# Reading a minibinder's interface with a ribosomal-protein-alanine acetyltransferase

The starting design is a 71-residue minibinder that lays its third helix against a ribosomal-protein-alanine acetyltransferase from Desulfonatronospira.

Target sequence: MVELVEQELCIVFLNQSHIRQLLKLEAQCFTLPWDETQFSRLMTGEHFKVLGMMECGELRGYLSFLHVRDQAEIMNLAVHPGKRQKGLGKKLMKALLGYCRIHGVQWISLEVRMSNVPAISLYQGFGFKEVGRREKYYTDTGEDALVLQLELADALKLPFSQKI

Starting binder: MKRYKEEIRELVDELSEELGLRLAEGGDYTDEDIEEFVEALRGEPGLTDEEIEEFAEAQVKKIYANYNRRR

The predicted pose of the binder on its target:
């Protein structure tokens, strides 16, 4: 008898074949989920990319971003509700940073709700800094967005990156 | 986020809001939408024509990704 061993988490780039899993996760994560047309349209072409966290063939989270030359912009970071607080967001961010270093990205930006303290804390833990605000950016609540940015060279120079 | 001059950032923001509202009513973005952003970015010094095209297309895709936004 072969004993089944639980697969470890792995992070891979997603493609059109993953859209149904993305839709399922979207419905579990957001009140205004993306639809199939949005994923299909954006995932055709060069700039839009999706890192997916797979566990035993199941999509447990994703990070979507745009990459153009020396710039990247995080679009969404989603983790299955039952898998939050297990460091999956941090793992997805580390994978993005690895991609960015390999591809010569110098600047990573994002917009986040002022009220999303957990996400803001995650990004700031990677060295993201507030560089602006967009007033009343979120139409459902009238909430402002923080604009956060990371310069990749600064992430490498932090003293604590070598461990305290 | 690309560091544009203030006037160009404001114009890009205005074009982005207009496109987002239109996309929220249904439909797709077009090459004409991309060209509007190309024209806005022509005022930014230090960008090549190829860079302007790429950044304009990326901005349009960002708006398309977020038209039912703001999560």
């Amino acid at each position: 008898m072969v004993e089944l061993v639980e697969q470890e988490l792995c992070i891979v780039f997603l493609n059109q074949s993953h859209i149904r899993q993305l839709l399922k996760l979207e419905a579990q994560c957001f009140t205004l989920p993306w639809d199939e047309t949005q994923f299909s349209r954006l995932m055709t072409g060069e700039h839009f990319k999706v890192l997916g966290m797979m566990e035993c063939g199941e999509l447990r989270g994703y990070l979507s971003f745009l990459h153009v030359r020396d710039q990247a912009e995080i679009m969404n970071l989603a983790v299955h509700p039952g898998k939050r607080q297990k460091g999956l967001g941090k793992k997805l961010m580390k994978a993005l940073l690895g991609y960015c270093r390999i591809h010569g990205v110098q600047w990573i930006s994002l917009e986040v709700r002022m009220s999303n303290v957990p996400a803001i804390s995650l990004y700031q833990g990677f060295g993201f800094k507030e560089v602006g605000r967009r007033e009343k950016y979120y139409t459902d609540t009238g909430e402002d967005a923080l604009v956060l940015q990371l310069e990749l060279a600064d992430a490498l120079k932090l003293p604590f990156s070598q461990k305290i | 986020m690309k560091r544009y001059k203030e006037e160009i950032r404001e114009l890009v923001d205005e074009l982005s809001e207009e496109l987002g509202l239109r996309l929220a009513e249904g439909g797709d973005y077009t090459d004409e939408d991309i060209e509007e952003f190309v024209e806005a970015l022509r005022g930014e010094p230090g960008l090549t024509d190829e860079e302007i095209e790429e950044f304009a297309e990326a901005q349009v895709k960002k708006i398309y990704a977020n038209y039912n936004r703001r999560r």

On that helix, binder E50 and E54 form salt bridges with target R69, and binder K62 with target E73 and E111. Further along, binder Y64 and A65 rest against target L42 and its neighbours. Every structure and outcome here is computed, and none is measured.

Each design mutates the reference, meaning the best binder so far, and is compared with it. Residues belong to the binder unless marked as the target's.

## 1. What does E51→K do?

The modelled interaction gets weaker. E51 lies against target R69, and lysine puts a positive charge beside that arginine. Repulsion is a likely cause: the binder shifts, and Y64 and A65 lose backbone hydrogen bonds to the target.

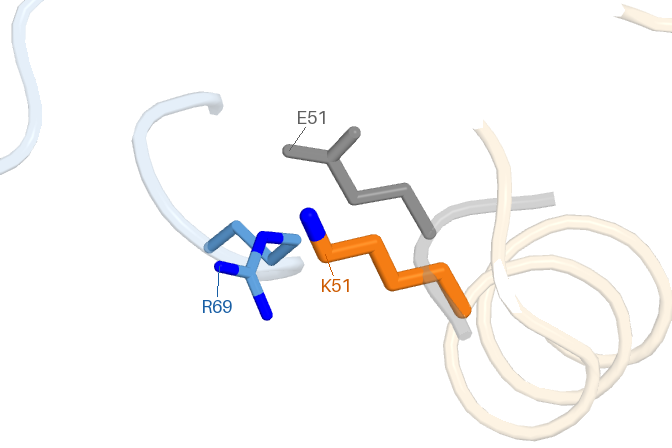
E51→K beside target R69, with the old side chain gray, the new one orange and target residues blue. Each close-up shows one of several predicted models, with close polar atoms joined by dashes; some don't hold up in repeat predictions, and the text doesn't count them.

## 2. How does E54→Q/K61→G fare?

Predicted affinity decreases. Neutral Q54 trades a salt bridge with target R69 for contact with target H47, while glycine removes nearly all of K61's packing on target L42. The binder moves and E50's salt bridge also breaks. Either mutation could be responsible.

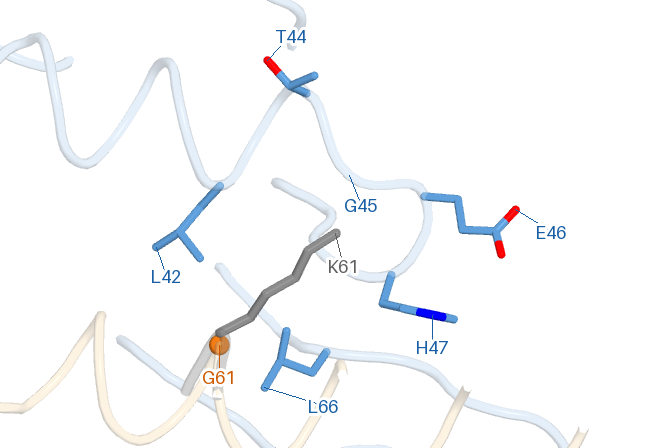
K61→G near target L42, H47 and L66.

## 3. What happens with E51→Y?

This design is predicted to bind more weakly. Tyrosine still touches target R69, but Y64 and N68 lose hydrogen bonds further along the helix. Since lysine also falls short, position 51 probably benefits from a negative charge.

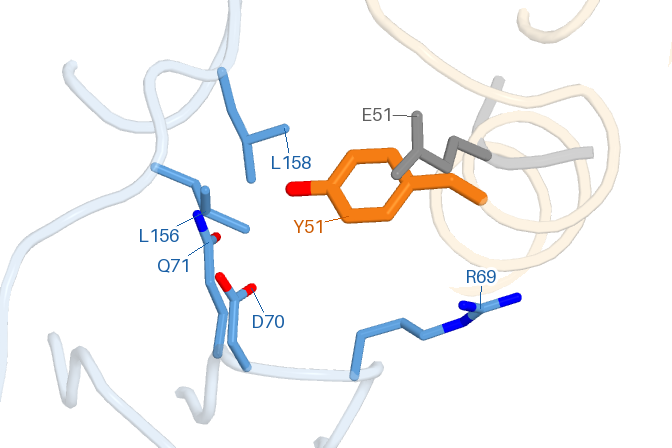
E51→Y near target R69, D70 and Q71.

## 4. Does M1→L/K2→Q matter?

Predicted binding is essentially unchanged. In the opening loop, M1 only grazes target Q71, whereas leucine rests on target S109. Neither residue at position 2 holds a lasting contact, so little seems to be at stake.

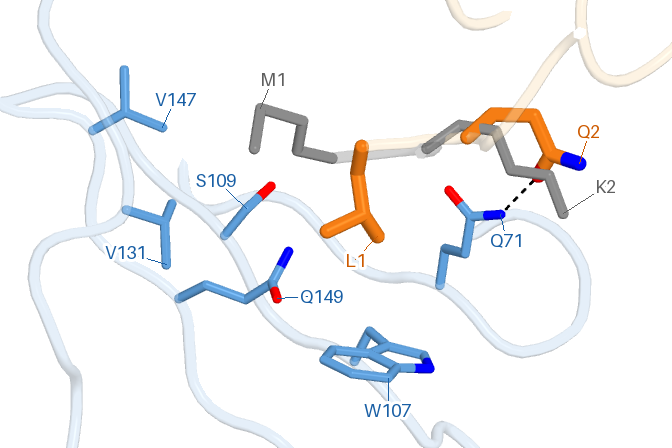
M1→L/K2→Q near target Q71, W107 and S109.

## 5. What follows from E50→S/K62→P?

Predicted affinity decreases sharply, and no reliable binding arrangement emerges. Serine lacks the charge that pairs with target R69. Proline cannot replace K62's salt bridges to target E73 and E111, and it tends to disrupt helices. Their shares of the loss cannot be separated.

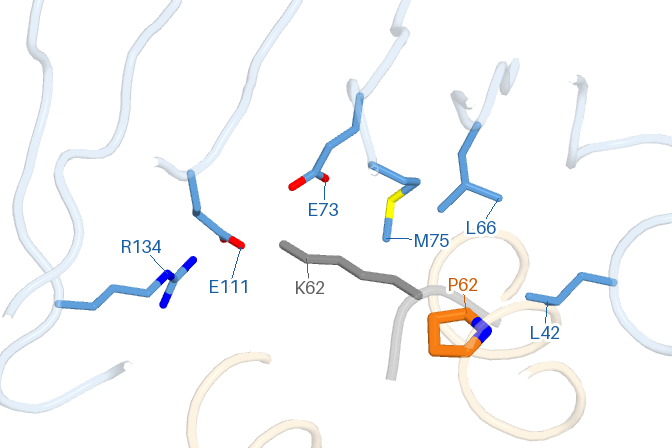
K62→P, superimposed on the reference's pose, near target M75, E73 and E111.

## 6. What about Y64→F/R71→M?

The modelled interaction stays about level. Phenylalanine keeps tyrosine's contacts with target Q38, R41 and L42, suggesting that the hydroxyl is dispensable. At the tail, R71 brushes target L32, while M71 makes a backbone hydrogen bond to target T139.

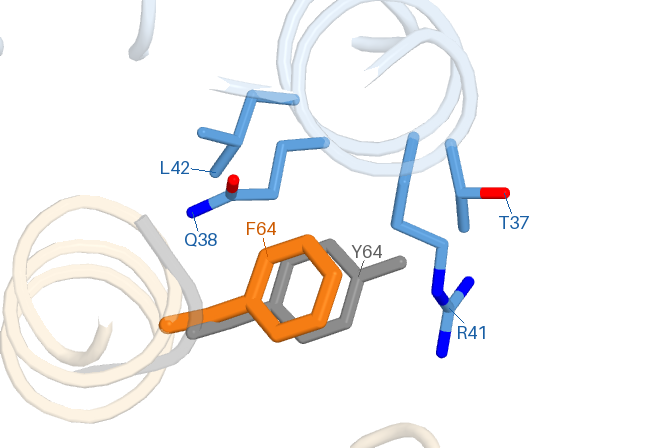
Y64→F beside target Q38, R41 and L42.

## 7. What does K2→R/R70→Q do?

Predicted binding is improved, and this design becomes the reference. Position 2, previously without a stable partner, forms a salt bridge with target D70. R70 only skims the target's loop around T139, but the shorter, neutral Q70 hydrogen-bonds to target T139 and R113 and rests on target D140. Either end may supply the gain.

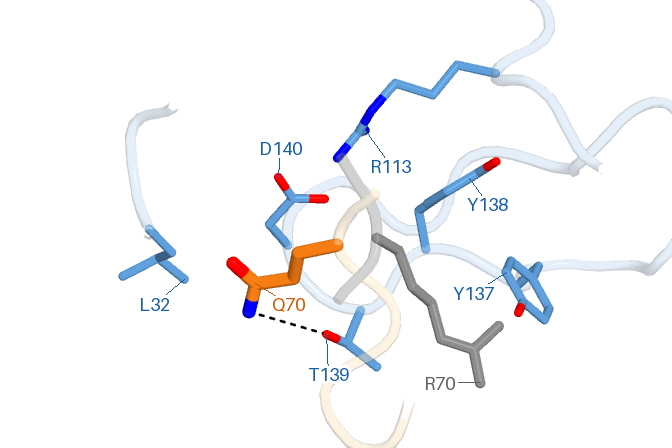
R70→Q near target R113, T139 and D140.

## 8. How does R3→F fare?

The modelled interaction gets stronger, so F3 is carried forward. R3's backbone hydrogen bond to target Q71 disappears, and phenylalanine finds no regular partner. M1 and R2 take over at target Q71 while K5 lets go. Any benefit seems indirect, perhaps from rearranging the loop.

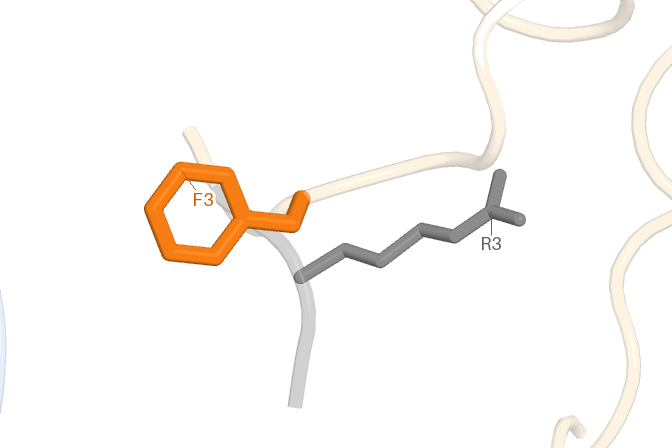
R3→F, with no target residue close enough to draw.

## 9. What happens with K5→E/N66→H?

Predicted affinity decreases. Position 5 has no sustained target contact either way. N66 scarcely reaches the target, whereas histidine lies against target Y137 and Y138 and hydrogen-bonds to the former's backbone. However, N68 and R69 lose hydrogen bonds to that same loop. The contacts leave the cause unclear.

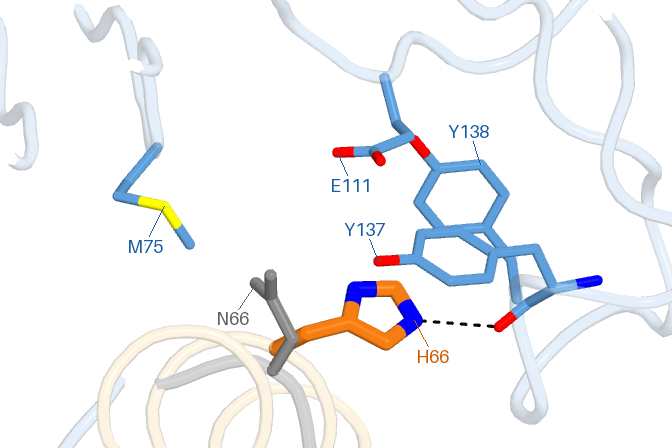
N66→H near target Y137 and Y138.

## 10. Does A65→I/N66→H matter?

Predicted binding is about the same. Isoleucine extends alanine's contacts with target W34 and L42 to target F48 and M75, and H66 again meets the two tyrosines. But the binder shifts, losing position 65's backbone hydrogen bond and packing by M1, R2 and D28, which may offset the gains.

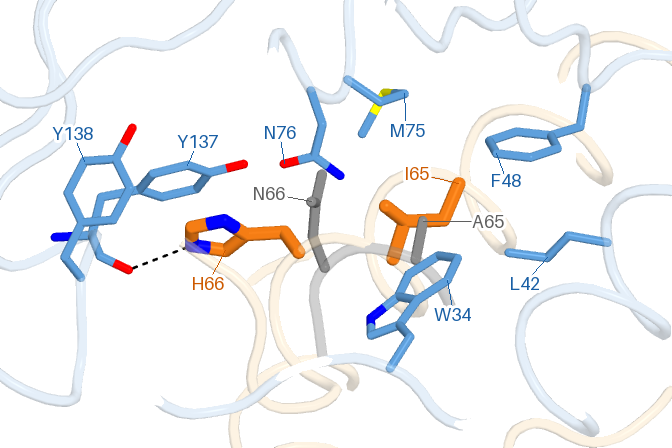
A65→I/N66→H near target W34, L42, F48, M75, Y137 and Y138.

## 11. What follows from N66→H/N68→T?

The design is predicted to bind more tightly and replaces the reference. H66 repeats its tyrosine contacts, while position 68 switches from hydrogen bonding with target T139 to target Q38. New salt bridges join binder R69 to target E26 and D13 to target R134. H66 has now accompanied three different outcomes, so its context appears to matter.

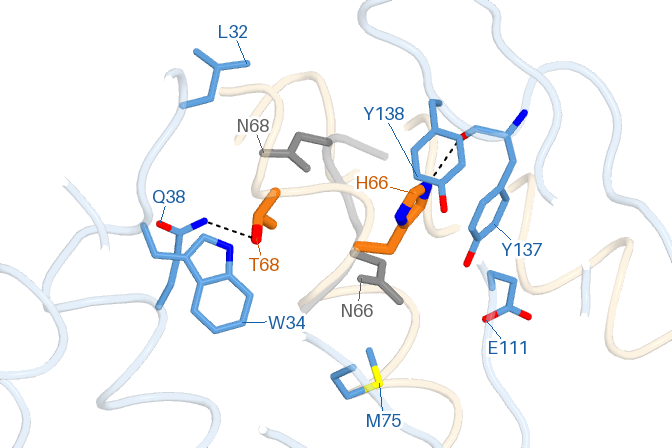
N66→H/N68→T near target Q38, Y137 and Y138.

## 12. What about R2→G/A65→E?

Predicted binding is reduced. Glycine gives up R2's packing on target W107, though its backbone bonds to target Q71. E65 reaches beyond target W34 to target L42 and M75, but placing a charge among these nonpolar groups is probably costly. E54's salt bridge also disappears.

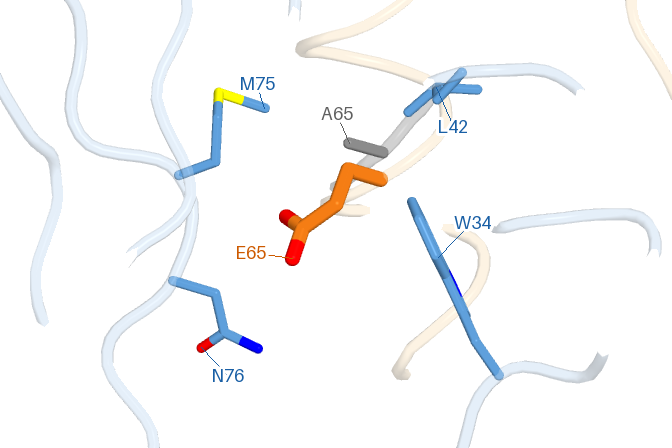
A65→E near target W34, L42 and M75.

## 13. What does K61→E/A65→I do?

Predicted affinity increases, making this the new reference. Here alanine touches only target W34, while isoleucine's branched hydrocarbon also reaches target L42, F48, L66 and M75. E61 loses lysine's hydrogen bond to the backbone of target T44 but keeps target L42 and adds target L66. Filling this hydrophobic pocket plausibly helps, although neither mutation is tested alone.

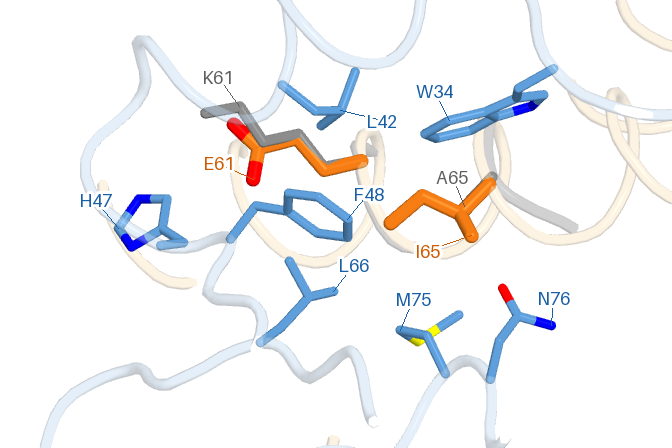
K61→E/A65→I near target W34, L42, F48, L66 and M75.

## 14. How does E50→R/E51→L fare?

The modelled interaction gets much weaker, leaving no dependable pose. Both glutamates form salt bridges with target R69 in the reference. Replacing one with a positive charge and the other with a hydrocarbon likely dismantles that anchor.

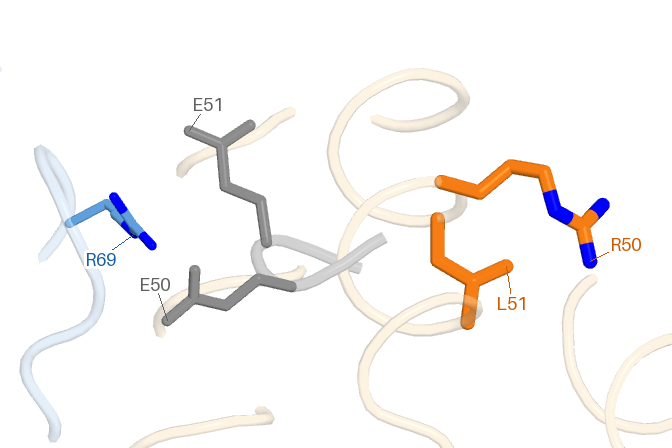
E50→R/E51→L, superimposed on the reference's pose, beside target R69.

## 15. What happens with F55→L/A58→E?

This pair is predicted to bind more weakly. F55's broad ring covers target V68, R69 and Q71, while leucine hardly reaches the valine. Position 58 leaves target H47 for target L66 and V68, bringing its new negative charge near target E73. Lost packing and repulsion may both contribute.

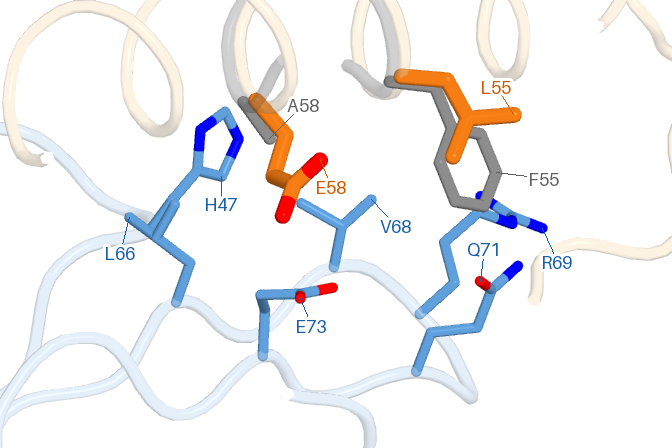
F55→L/A58→E near target H47, L66, V68, R69 and E73.

## 16. Does Y64→R matter?

Predicted affinity decreases. Tyrosine rests on target W34 and L42, whereas arginine sits against the like-charged target R41. E61 and I65 also lose contact with target L66. Together with the tolerated phenylalanine, this suggests a preference for an aromatic ring.

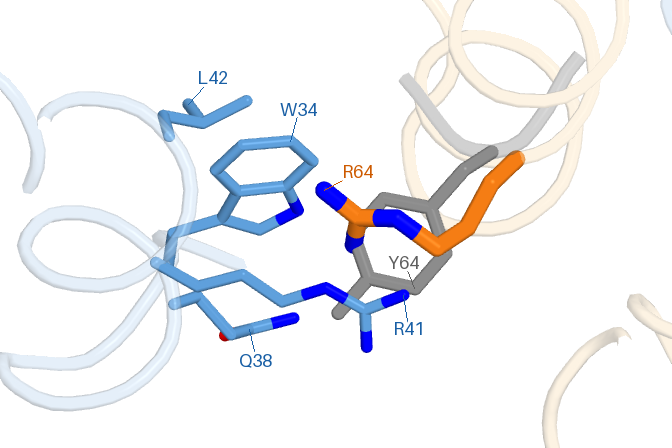
Y64→R near target W34, R41 and L42.

## 17. What about E54→T/K62→Q?

Predicted binding is effectively unchanged. T54 exchanges the salt bridge to target R69 for contact with target H47. Q62 replaces lysine's salt bridges to target E73 and E111 with hydrogen bonds and removes a like charge near target R134, which may compensate.

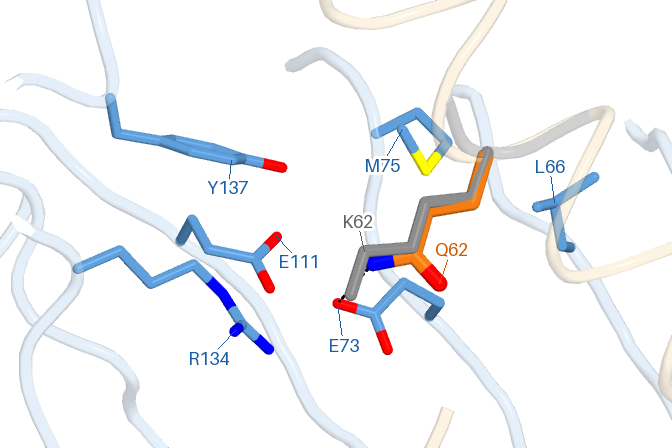
K62→Q near target E73, M75, E111 and R134.

## 18. What follows from R2→K/I65→A?

Predicted binding is greatly reduced. K2 preserves arginine's contacts with target Q71 and W107, but alanine keeps only target W34 of isoleucine's pocket partners. Neighbouring E61 and Y64 also lose packing. The emptied pocket is the likelier cause, though both mutations arrive together.

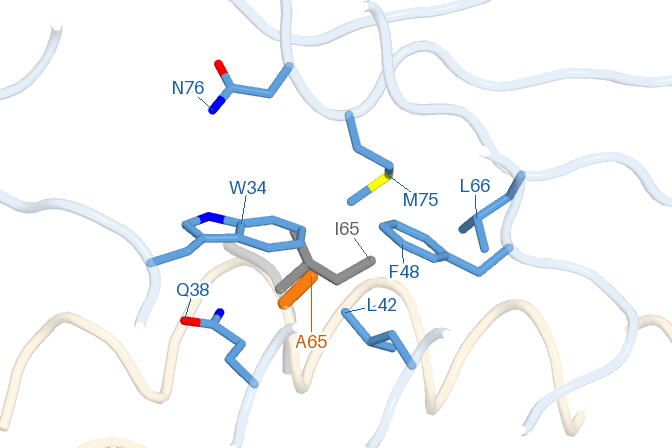
I65→A near target W34, L42, F48, L66 and M75.

## What this target wants

The best overall is design 13, carrying K2→R/R3→F/K61→E/A65→I/N66→H/N68→T/R70→Q. It is predicted to bind far more tightly than the start, with a confidently modelled interface.

Final binder: MRFYKEEIRELVDELSEELGLRLAEGGDYTDEDIEEFVEALRGEPGLTDEEIEEFAEAQVEKIYIHYTRQR

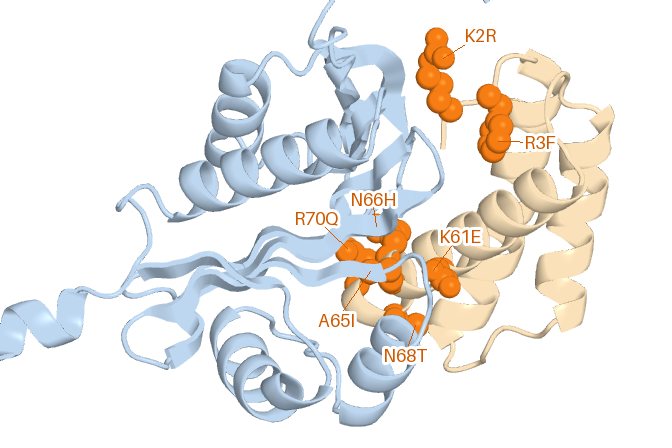
The final complex, with the target pale blue, the binder pale orange and side chains that differ from the start as orange spheres.

The predictions favor a third helix with acidic residues at 50 and 51 facing target R69, and a broad ring at 55. E54 adds a salt bridge but can be replaced in at least one combination. Position 62 suits lysine or glutamine, both able to engage target E73 and E111.

They also favor an aromatic residue at 64 and, alongside E61, isoleucine at 65 in the pocket of target W34, L42, F48, L66 and M75. At the helix's end, H66 against target Y137 and Y138 works together with a small polar T68, while binder R69 pairs with target E26.

The choices to avoid, by these predictions, are positive charges facing target R69 or R41, acids at 58 or 65, proline within the contact helix, and shrinking the side chains at 55, 61 or 65. Most of these lessons come from paired mutations, so they may depend on their neighbours.